Reading a binding surface: replacements in a nanobody against an SRCR domain

The surface this binder covers is a compact mix of chemistries: acidic side chains, arginines, and exposed aromatic rings that offer broad faces for packing. It belongs to an SRCR domain-containing protein from Gnathostomata, the jawed vertebrates. The binder is a nanobody, a single antibody domain that makes contact mainly through three loops, CDR1, CDR2 and CDR3. Both chains are numbered sequentially from their first residue, not by an antibody scheme.

Target sequence: GSPPRRVSQTTPGPTSSNSTVRLIGSTSRCSGRVEIFRNGQWGTVCDDFWSLNNAQVVCQQVGCGRATRALRWAYFGPGSGPIWLDNVQCSGNELSITDCVHGGLGSHNCRHDEDAGVICQGKCIFLF

Starting binder sequence: DVQLVESGGGLVHPGGSLRLSCAASGRTSSIVDYGWFRQAPGKDREFVAAIELSDDSTYYADSVQGRFTISRDNDKNSVYLQMNSLKPEDTAVYYCAAKALLRRGGTSYGRVYWGRGTQVTVSS

Computed backbone of the complex, before any changes:
Amino acid sequence: GSPPRRVSQTTPGPTSSNSTVRLIGSTSRCSGRVEIFRNGQWGTVCDDFWSLNNAQVVCQQVGCGRATRALRWAYFGPGSGPIWLDNVQCSGNELSITDCVHGGLGSHNCRHDEDAGVICQGKCIFLF
Amino acid sequence: DVQLVESGGGLVHPGGSLRLSCAASGRTSSIVDYGWFRQAPGKDREFVAAIELSDDSTYYADSVQGRFTISRDNDKNSVYLQMNSLKPEDTAVYYCAAKALLRRGGTSYGRVYWGRGTQVTVSS
Repeated sequence: GSPPRRVSQTTPGPTSSNSTVRLIGSTSRCSGRVEIFRNGQWGTVCDDFWSLNNAQVVCQQVGCGRATRALRWAYFGPGSGPIWLDNVQCSGNELSITDCVHGGLGSHNCRHDEDAGVICQGKCIFLF
Repeated sequence: DVQLVESGGGLVHPGGSLRLSCAASGRTSSIVDYGWFRQAPGKDREFVAAIELSDDSTYYADSVQGRFTISRDNDKNSVYLQMNSLKPEDTAVYYCAAKALLRRGGTSYGRVYWGRGTQVTVSS
């Protein structure tokens, strides 16, 4: 006879209390300067090698669908604090921007007028 | 390395136009985009416009959108900022910047080069 059908169905709703990536400096929650929470501080990402693949990882990580733009030159304004990543080179499929190739946490030769940003398509999952 | 020389600044009445030029020299083949920034007295330097050399994509600060146009000339290694409908608030030193992608010791990295700036004054 057939084995009992087992339905794997308990996907919890969105669990959000500790976001390590945020988008700042825009009126849309799905565009802005990329900031990363590490070592107790929000910091920025330098725009060296900043690409659409990098933006894609960020947009997916923050739940905002596909990336449409990768922005350089602090388009969304300069941030403050540490610059956590530089020379980020994502394939586009990574789960977190910190999993991409980069120059090492906190290793950079940048200033905040080089802070990276993204514009995402904005097909966000609804938050409950 | 890369040197950037801005020109075309000056005094203009409100509503007027100016065209800024930025000539790049040196190791320009590694440049991947140019930007224009400006700094008014007592204020932080702020982004104005940028152009990506790979596909000529452009983007602008909200305060200049529709009035300023960035463009470039590959043959002359030059970037331009056409500034129309100038306002007193546009008074600032304008700086050209170039981002180059370089290799050193087997490692790839970016480098920004800055020009010395050109003064734009919009005044009655």

On the target, Arg69 and Leu71 lie in strands. The rest of the site is in loops: Asp47, Asp48 and Phe49; Arg72, Trp73, Ala74 and Tyr75; Asn87 and Asn109; Asp113 and Glu114. In the starting design, the binder's Asp33 in CDR1 forms a salt bridge with target Arg72, Tyr59 in CDR2 packs against Leu71 and Tyr75, and Lys99 in CDR3 forms salt bridges with Asp47, Asp48 and Glu114. Several binder residues surround target Trp73.

The structures and effects described here are computed, not measured: they are plausible, but no experiment has checked them. Each design below changes the parent, meaning the best design so far. Try to guess each outcome before reading the answer.

1. What happens at the binder's CDR1 residue 35, close to target Trp73, on replacing glycine 35 to histidine? Prediction: this design is far less likely to bind, by the model, so the parent stays. Glycine makes only slight contact with Trp73, and with histidine the model no longer places the binder reliably. A likely reason is size: glycine has no side chain, and a ring may not fit in its place.

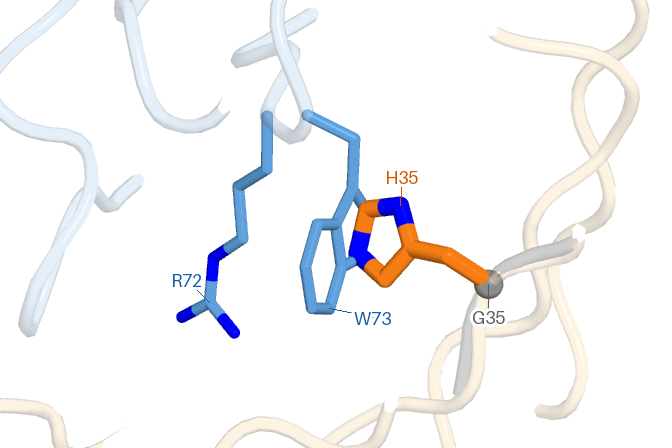
Glycine 35 to histidine, laid onto the parent's pose, with the old side chain gray, the new one orange and target residues Arg72 and Trp73 blue. Only one of the repeated predictions is pictured each time, with dashes for its possible hydrogen bonds; the text follows the consensus of the predictions, so the two can differ.

2. Can two replacements, tyrosine 59 to valine in CDR2 and glycine 110 to arginine in CDR3, improve the parent together? Prediction: the pair comes out level with the parent, which is kept. Valine still packs on target Tyr75 but loses Leu71 and the side-chain hydrogen bond to the backbone of Arg72. Arginine 110 gains packing on Asp48 and Phe49, while binder Ser108 gives up its packing on Phe49. Gains and losses may cancel, though the pair cannot show which replacement does what.

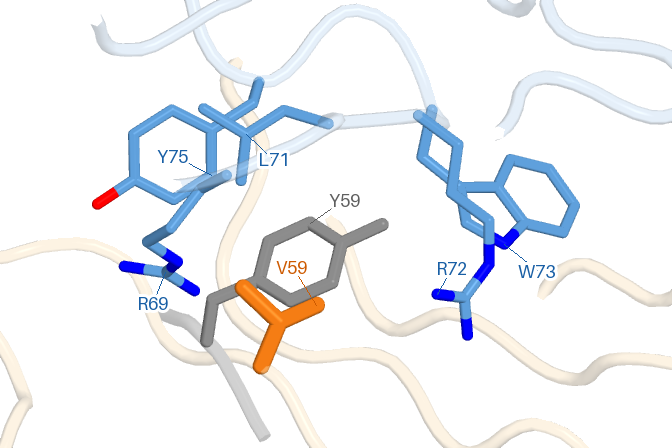
Tyrosine 59 to valine, with target residues Arg69, Leu71, Arg72, Trp73 and Tyr75.

3. Does a large ring help at the edge of CDR2, with threonine 58 to tyrosine? Prediction: there is no real change in expected binding, and the parent remains. Threonine touches target Arg69 only lightly, and so does tyrosine. The added ring finds no new partner, which probably explains the flat result.

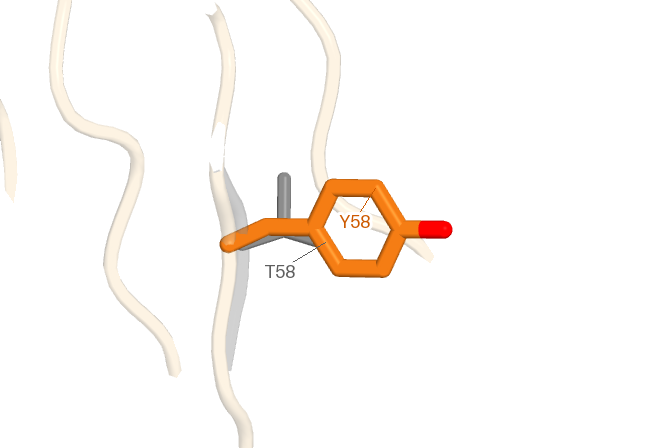
Threonine 58 to tyrosine, where no target residue is close enough to be drawn.

4. What if CDR2 receives a larger ring, tyrosine 59 to tryptophan, while CDR3 receives a charge, tyrosine 109 to arginine? Prediction: the modelled interaction gets weaker, and the parent stays. Tryptophan keeps the packing on target Leu71 and Tyr75 but loses tyrosine's hydrogen bond to the backbone of Arg72. Residue 109 goes from light contact with Phe49, Asn87 and Asn109 to light contact with Asn109 alone. Either loss could contribute; the pair does not separate them.

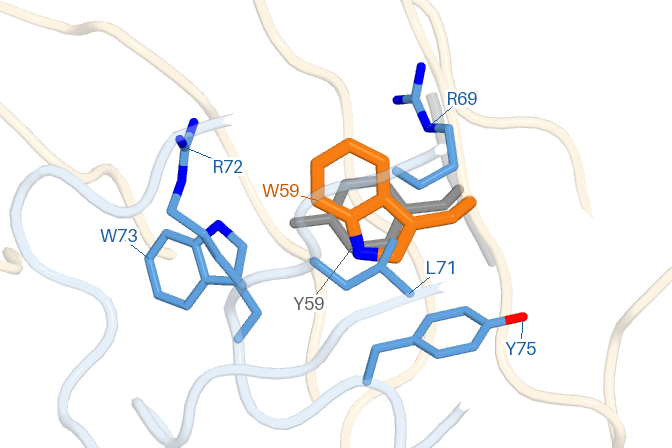
Tyrosine 59 to tryptophan, with target residues Arg69, Leu71, Arg72, Trp73 and Tyr75.

5. Can another nitrogen-bearing side chain take over at the centre of CDR3, with lysine 99 to histidine? Prediction: this design is expected to be a weaker binder, so the parent is kept. Lysine forms salt bridges with target Asp47, Asp48 and Glu114. Histidine keeps packing on Trp73 but offers the acids only a hydrogen bond to Asp47. Histidine is shorter and mostly uncharged at neutral pH, which probably suits this acidic patch less well.

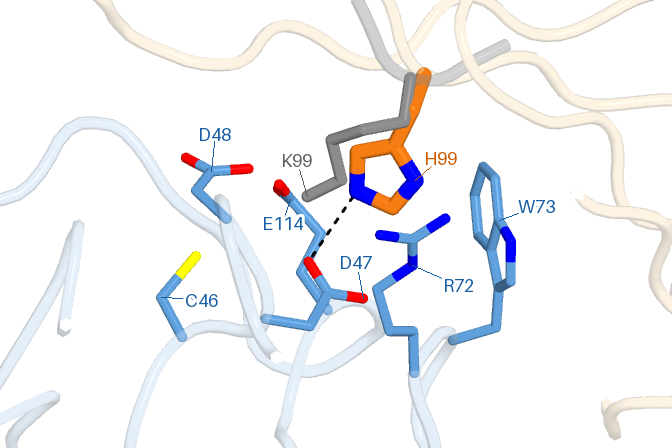
Lysine 99 to histidine, with target residues Cys46, Asp47, Asp48, Arg72, Trp73 and Glu114.

6. Is there room for a ring where a small CDR3 residue meets target Trp73, with alanine 97 to tyrosine? Prediction: the design is about as likely to bind as the parent, which stays. Both side chains pack on Trp73. Around them, binder Tyr59 trades its contacts with Tyr75 and the backbone of Arg72 for packing on Arg69 and Trp73, and Lys99 no longer packs on Trp73. The exchange seems roughly even.

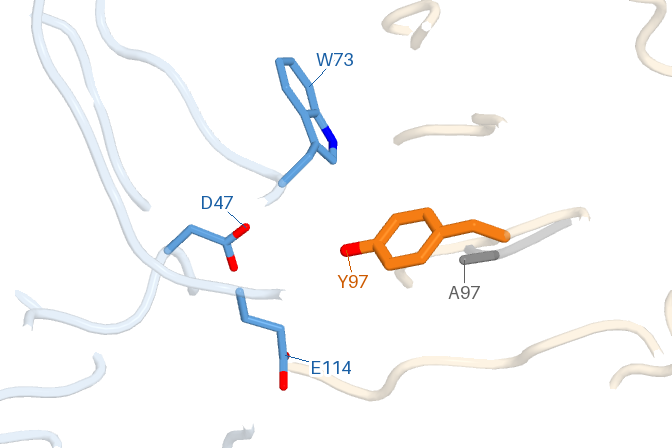
Alanine 97 to tyrosine, with target residues Asp47, Trp73 and Glu114.

7. What does a negative charge do in CDR2, with serine 57 to aspartate? Prediction: the replacement comes out ahead, and this design becomes the new parent. Serine has no steady contact with the target, whereas aspartate forms a salt bridge with target Arg69. The pairing of opposite charges, at a position that was idle before, is the likely source of the gain.

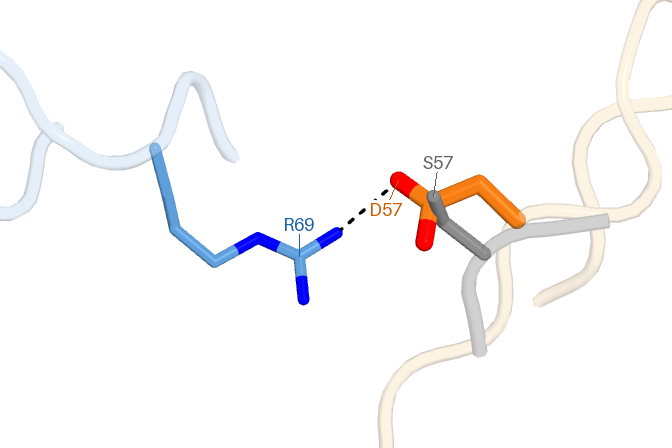
Serine 57 to aspartate, with target residue Arg69.

8. With aspartate 57 now in the parent, does trimming its neighbour matter, threonine 58 to serine? Prediction: binding is expected to stay about the same, and the parent is unchanged. Threonine and serine are both small and polar, and each only grazes target Arg69. With so little contact at stake, a neutral result is unsurprising.

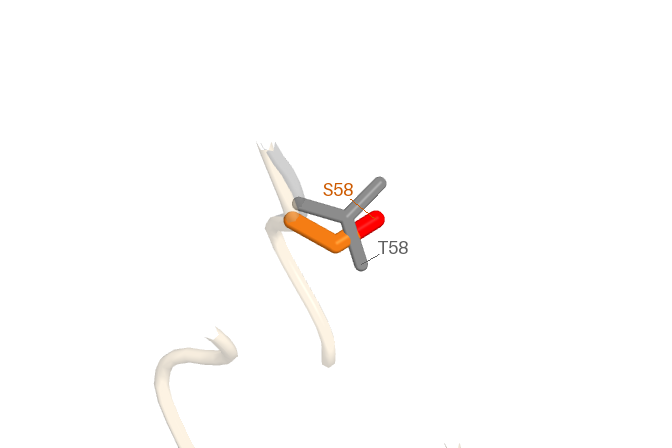
Threonine 58 to serine, where no target residue is close enough to be drawn.

9. What follows from changing both sides of target Trp73's surroundings, aspartate 33 to tyrosine in CDR1 and alanine 97 to threonine in CDR3? Prediction: the pair is predicted to weaken binding severely, and the parent stays. Aspartate 33 forms a salt bridge with target Arg72 and a hydrogen bond to Trp73; alanine 97 packs on Trp73. With both replaced, the model finds no dependable pose. Losing the negative charge opposite Arg72 is a plausible cause, but the two replacements are not tested apart.

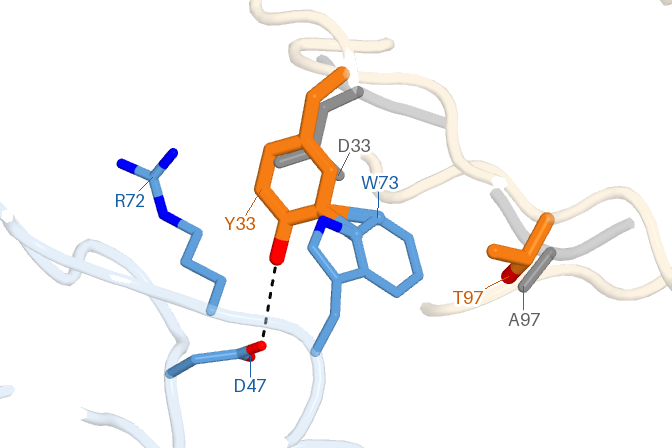
Aspartate 33 to tyrosine and alanine 97 to threonine, with target residues Asp47, Arg72 and Trp73.

10. Could a long, charged side chain replace the CDR2 ring, with tyrosine 59 to arginine? Prediction: the design falls far behind, and the parent is kept. Arginine still packs on target Leu71 and Tyr75, but it gives up the hydrogen bond to the backbone of Arg72 and sits near Arg69. Two positive charges close together repel, which probably accounts for much of the loss.

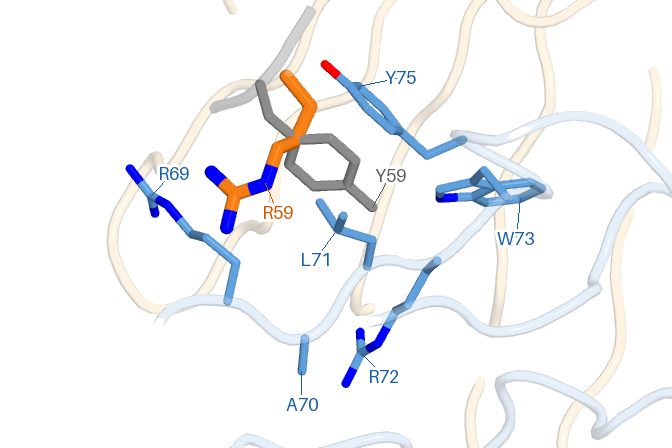
Tyrosine 59 to arginine, with target residues Arg69, Ala70, Leu71, Arg72, Trp73 and Tyr75.

11. What does a polar side chain add near the end of CDR3, with glycine 110 to glutamine? Prediction: this is expected to be a stronger binder, and it becomes the parent. Glycine offers only backbone hydrogen bonds, to target Asp48 and Asn109. Glutamine keeps the one to Asn109, packs on Asp48 and Phe49, and uses its side chain to hydrogen-bond the backbone of Phe49. Binder Ser108 loses its contacts with Phe49 and Asn87, but the new side chain seems to more than repay that.

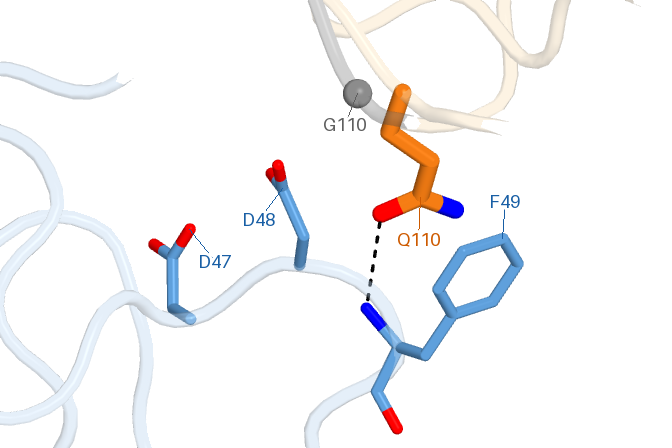
Glycine 110 to glutamine, with target residues Asp47, Asp48 and Phe49.

12. Can the parent spare a hydroxyl in CDR2 and some bulk in CDR3, with tyrosine 59 to phenylalanine and valine 112 to alanine? Prediction: the pair is predicted to strengthen binding, and it becomes the parent. Phenylalanine loses the hydrogen bond to the backbone of target Arg72 but packs on Arg72 as well as Leu71 and Tyr75. Alanine still packs on Trp73 and Glu114, and binder Trp114 now packs on Trp73 too. Less bulk at 112 may allow that, but credit cannot be divided between the two.

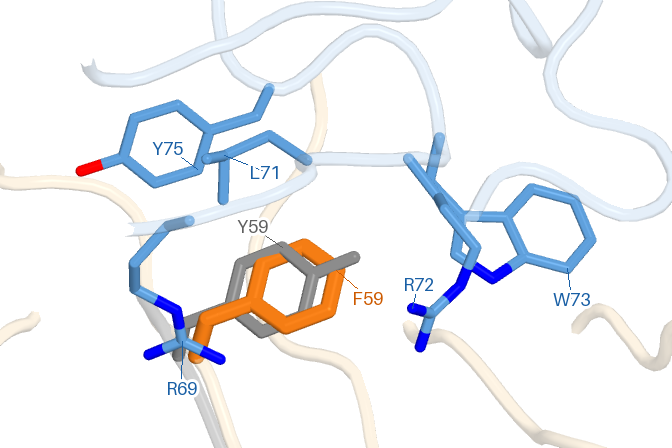
Tyrosine 59 to phenylalanine, with target residues Arg69, Leu71, Arg72, Trp73 and Tyr75.

13. What if the hydroxyl returns, phenylalanine 59 to tyrosine, while a charge enters CDR3, alanine 97 to arginine? Prediction: the modelled interaction becomes much weaker, so the parent stays. Tyrosine packs on target Arg69, Leu71 and Trp73 but loses Tyr75. Arginine 97 makes only light contacts, and both Lys99 and Ala112 of the binder lose their packing on Trp73. A bulky arginine may disturb this crowded spot, though the pair leaves that unproven.

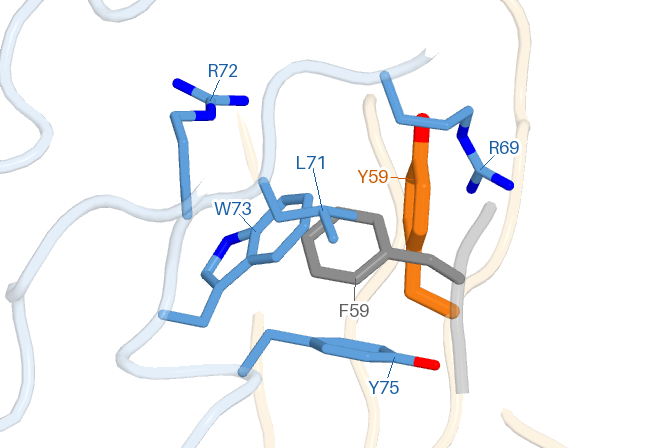
Phenylalanine 59 to tyrosine, with target residues Arg69, Leu71, Arg72, Trp73 and Tyr75.

14. Can a large ring make up for a lost charge in CDR3, with alanine 97 to tryptophan and lysine 99 to serine? Prediction: the design is far less likely to bind, by the model, and the parent is kept. The binder no longer settles into a trustworthy pose. Serine cannot supply the positive charge that lysine 99 presents to target Asp47, Asp48 and Glu114, a probable factor, but the effect of tryptophan 97 is not isolated.

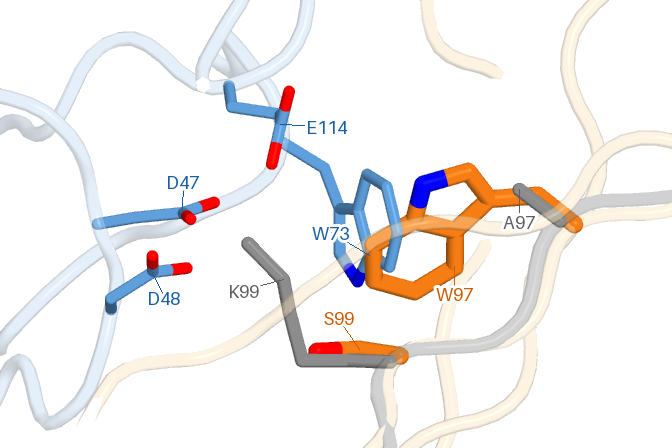
Alanine 97 to tryptophan and lysine 99 to serine, laid onto the parent's pose, with target residues Asp47, Asp48, Trp73 and Glu114.

15. Does a bigger ring improve CDR2 in the present parent, with phenylalanine 59 to tryptophan? Prediction: little changes in the expected binding, and the parent remains. Tryptophan keeps all the packing, on target Leu71, Arg72 and Tyr75, and adds a side-chain hydrogen bond to the backbone of Arg72. That extra bond brings no predicted gain, and the contacts do not show why.

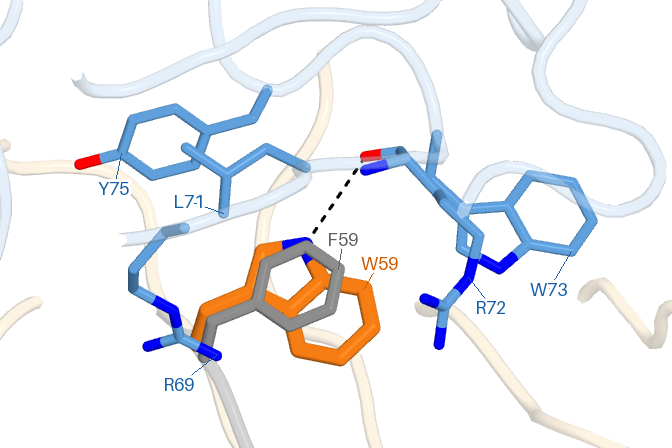
Phenylalanine 59 to tryptophan, with target residues Arg69, Leu71, Arg72, Trp73 and Tyr75.

16. Does the charge on the binder's own CDR3 residue 111 matter, with arginine 111 to histidine? Prediction: the design ranks level with the parent, which is unchanged. Both side chains touch target Asn109 only faintly. A residue with so small a part in the interface probably has little to lose.

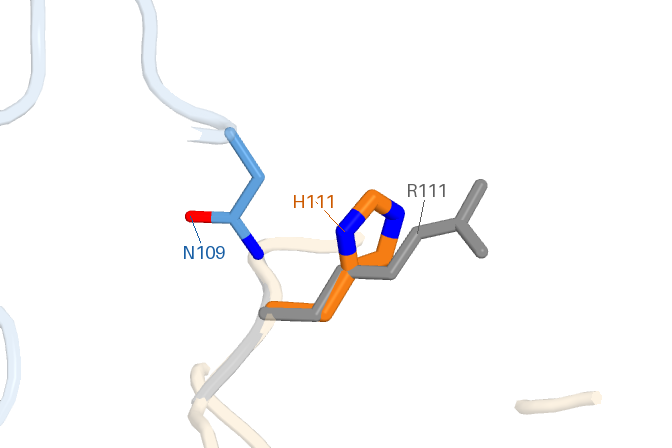
Arginine 111 to histidine, with target residue Asn109.

17. Would a polar ring between target Trp73 and Glu114 add to the interface, with alanine 112 to histidine? Prediction: it comes out far behind, and the parent stays. On paper histidine gains, keeping the packing on Trp73 and Glu114 and adding hydrogen bonds to Asp47 and Glu114. Binder Trp114, however, loses its packing on Trp73. Crowding by the larger side chain is possible, but the contacts alone do not explain so large a drop.

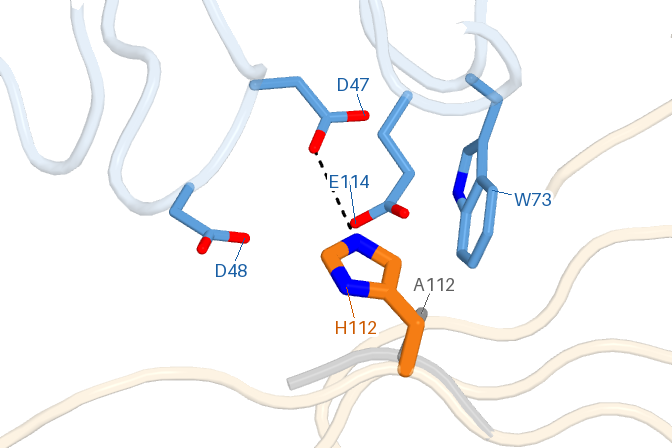
Alanine 112 to histidine, with target residues Asp47, Asp48, Trp73 and Glu114.

The best design overall is therefore the parent from design 12, which carries aspartate 57, phenylalanine 59, glutamine 110 and alanine 112. It is predicted to be a far stronger binder than the starting design.

Final binder sequence: DVQLVESGGGLVHPGGSLRLSCAASGRTSSIVDYGWFRQAPGKDREFVAAIELSDDDTFYADSVQGRFTISRDNDKNSVYLQMNSLKPEDTAVYYCAAKALLRRGGTSYQRAYWGRGTQVTVSS

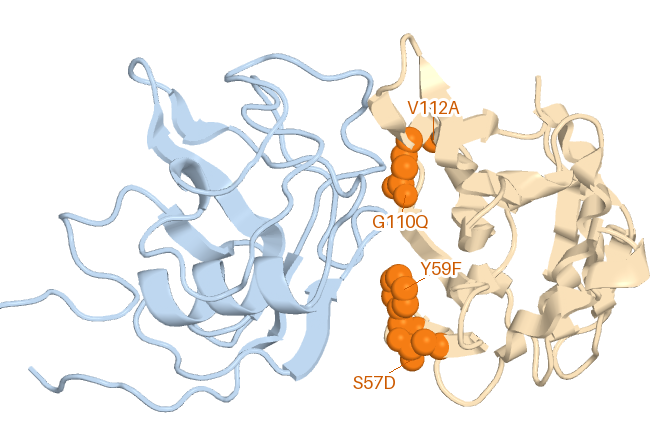
The whole final complex, with the target pale blue, the binder pale orange and the side chains that differ from the start shown as orange spheres.

What does this target want from a binder? The predictions favor matching its charges first. Its acidic patch, Asp47, Asp48 and Glu114, is best served by lysine at binder position 99; histidine there is weaker, and serine fails in a pair. Its arginines favor acids: aspartate 57 facing Arg69 helps by itself, and aspartate 33 facing Arg72 appears worth keeping, although it is only tested alongside a second replacement.

Position 59 favors an aromatic side chain against Leu71 and Tyr75. Phenylalanine and tryptophan rank alike in the later parent, and arginine, close to Arg69, is strongly disfavored. Valine is level with tyrosine only in a pair, so the need for a ring is not absolute.

Around Trp73, small residues look safest. Glycine 35 does not tolerate histidine, and neither does alanine 112. At position 97 alanine is a sound choice: tyrosine is neutral, while threonine, arginine and tryptophan appear only in pairs that fare badly. At position 110, glutamine's reach to Phe49 is favored over bare glycine. Positions 58 and 111 barely meet the target, and the replacements tried there change little.

The main things to avoid are positive charge near Arg69, loss of the positive charge at 99, and added bulk at 35 or 112. A longer list of contacts is not enough, as histidine 112 shows.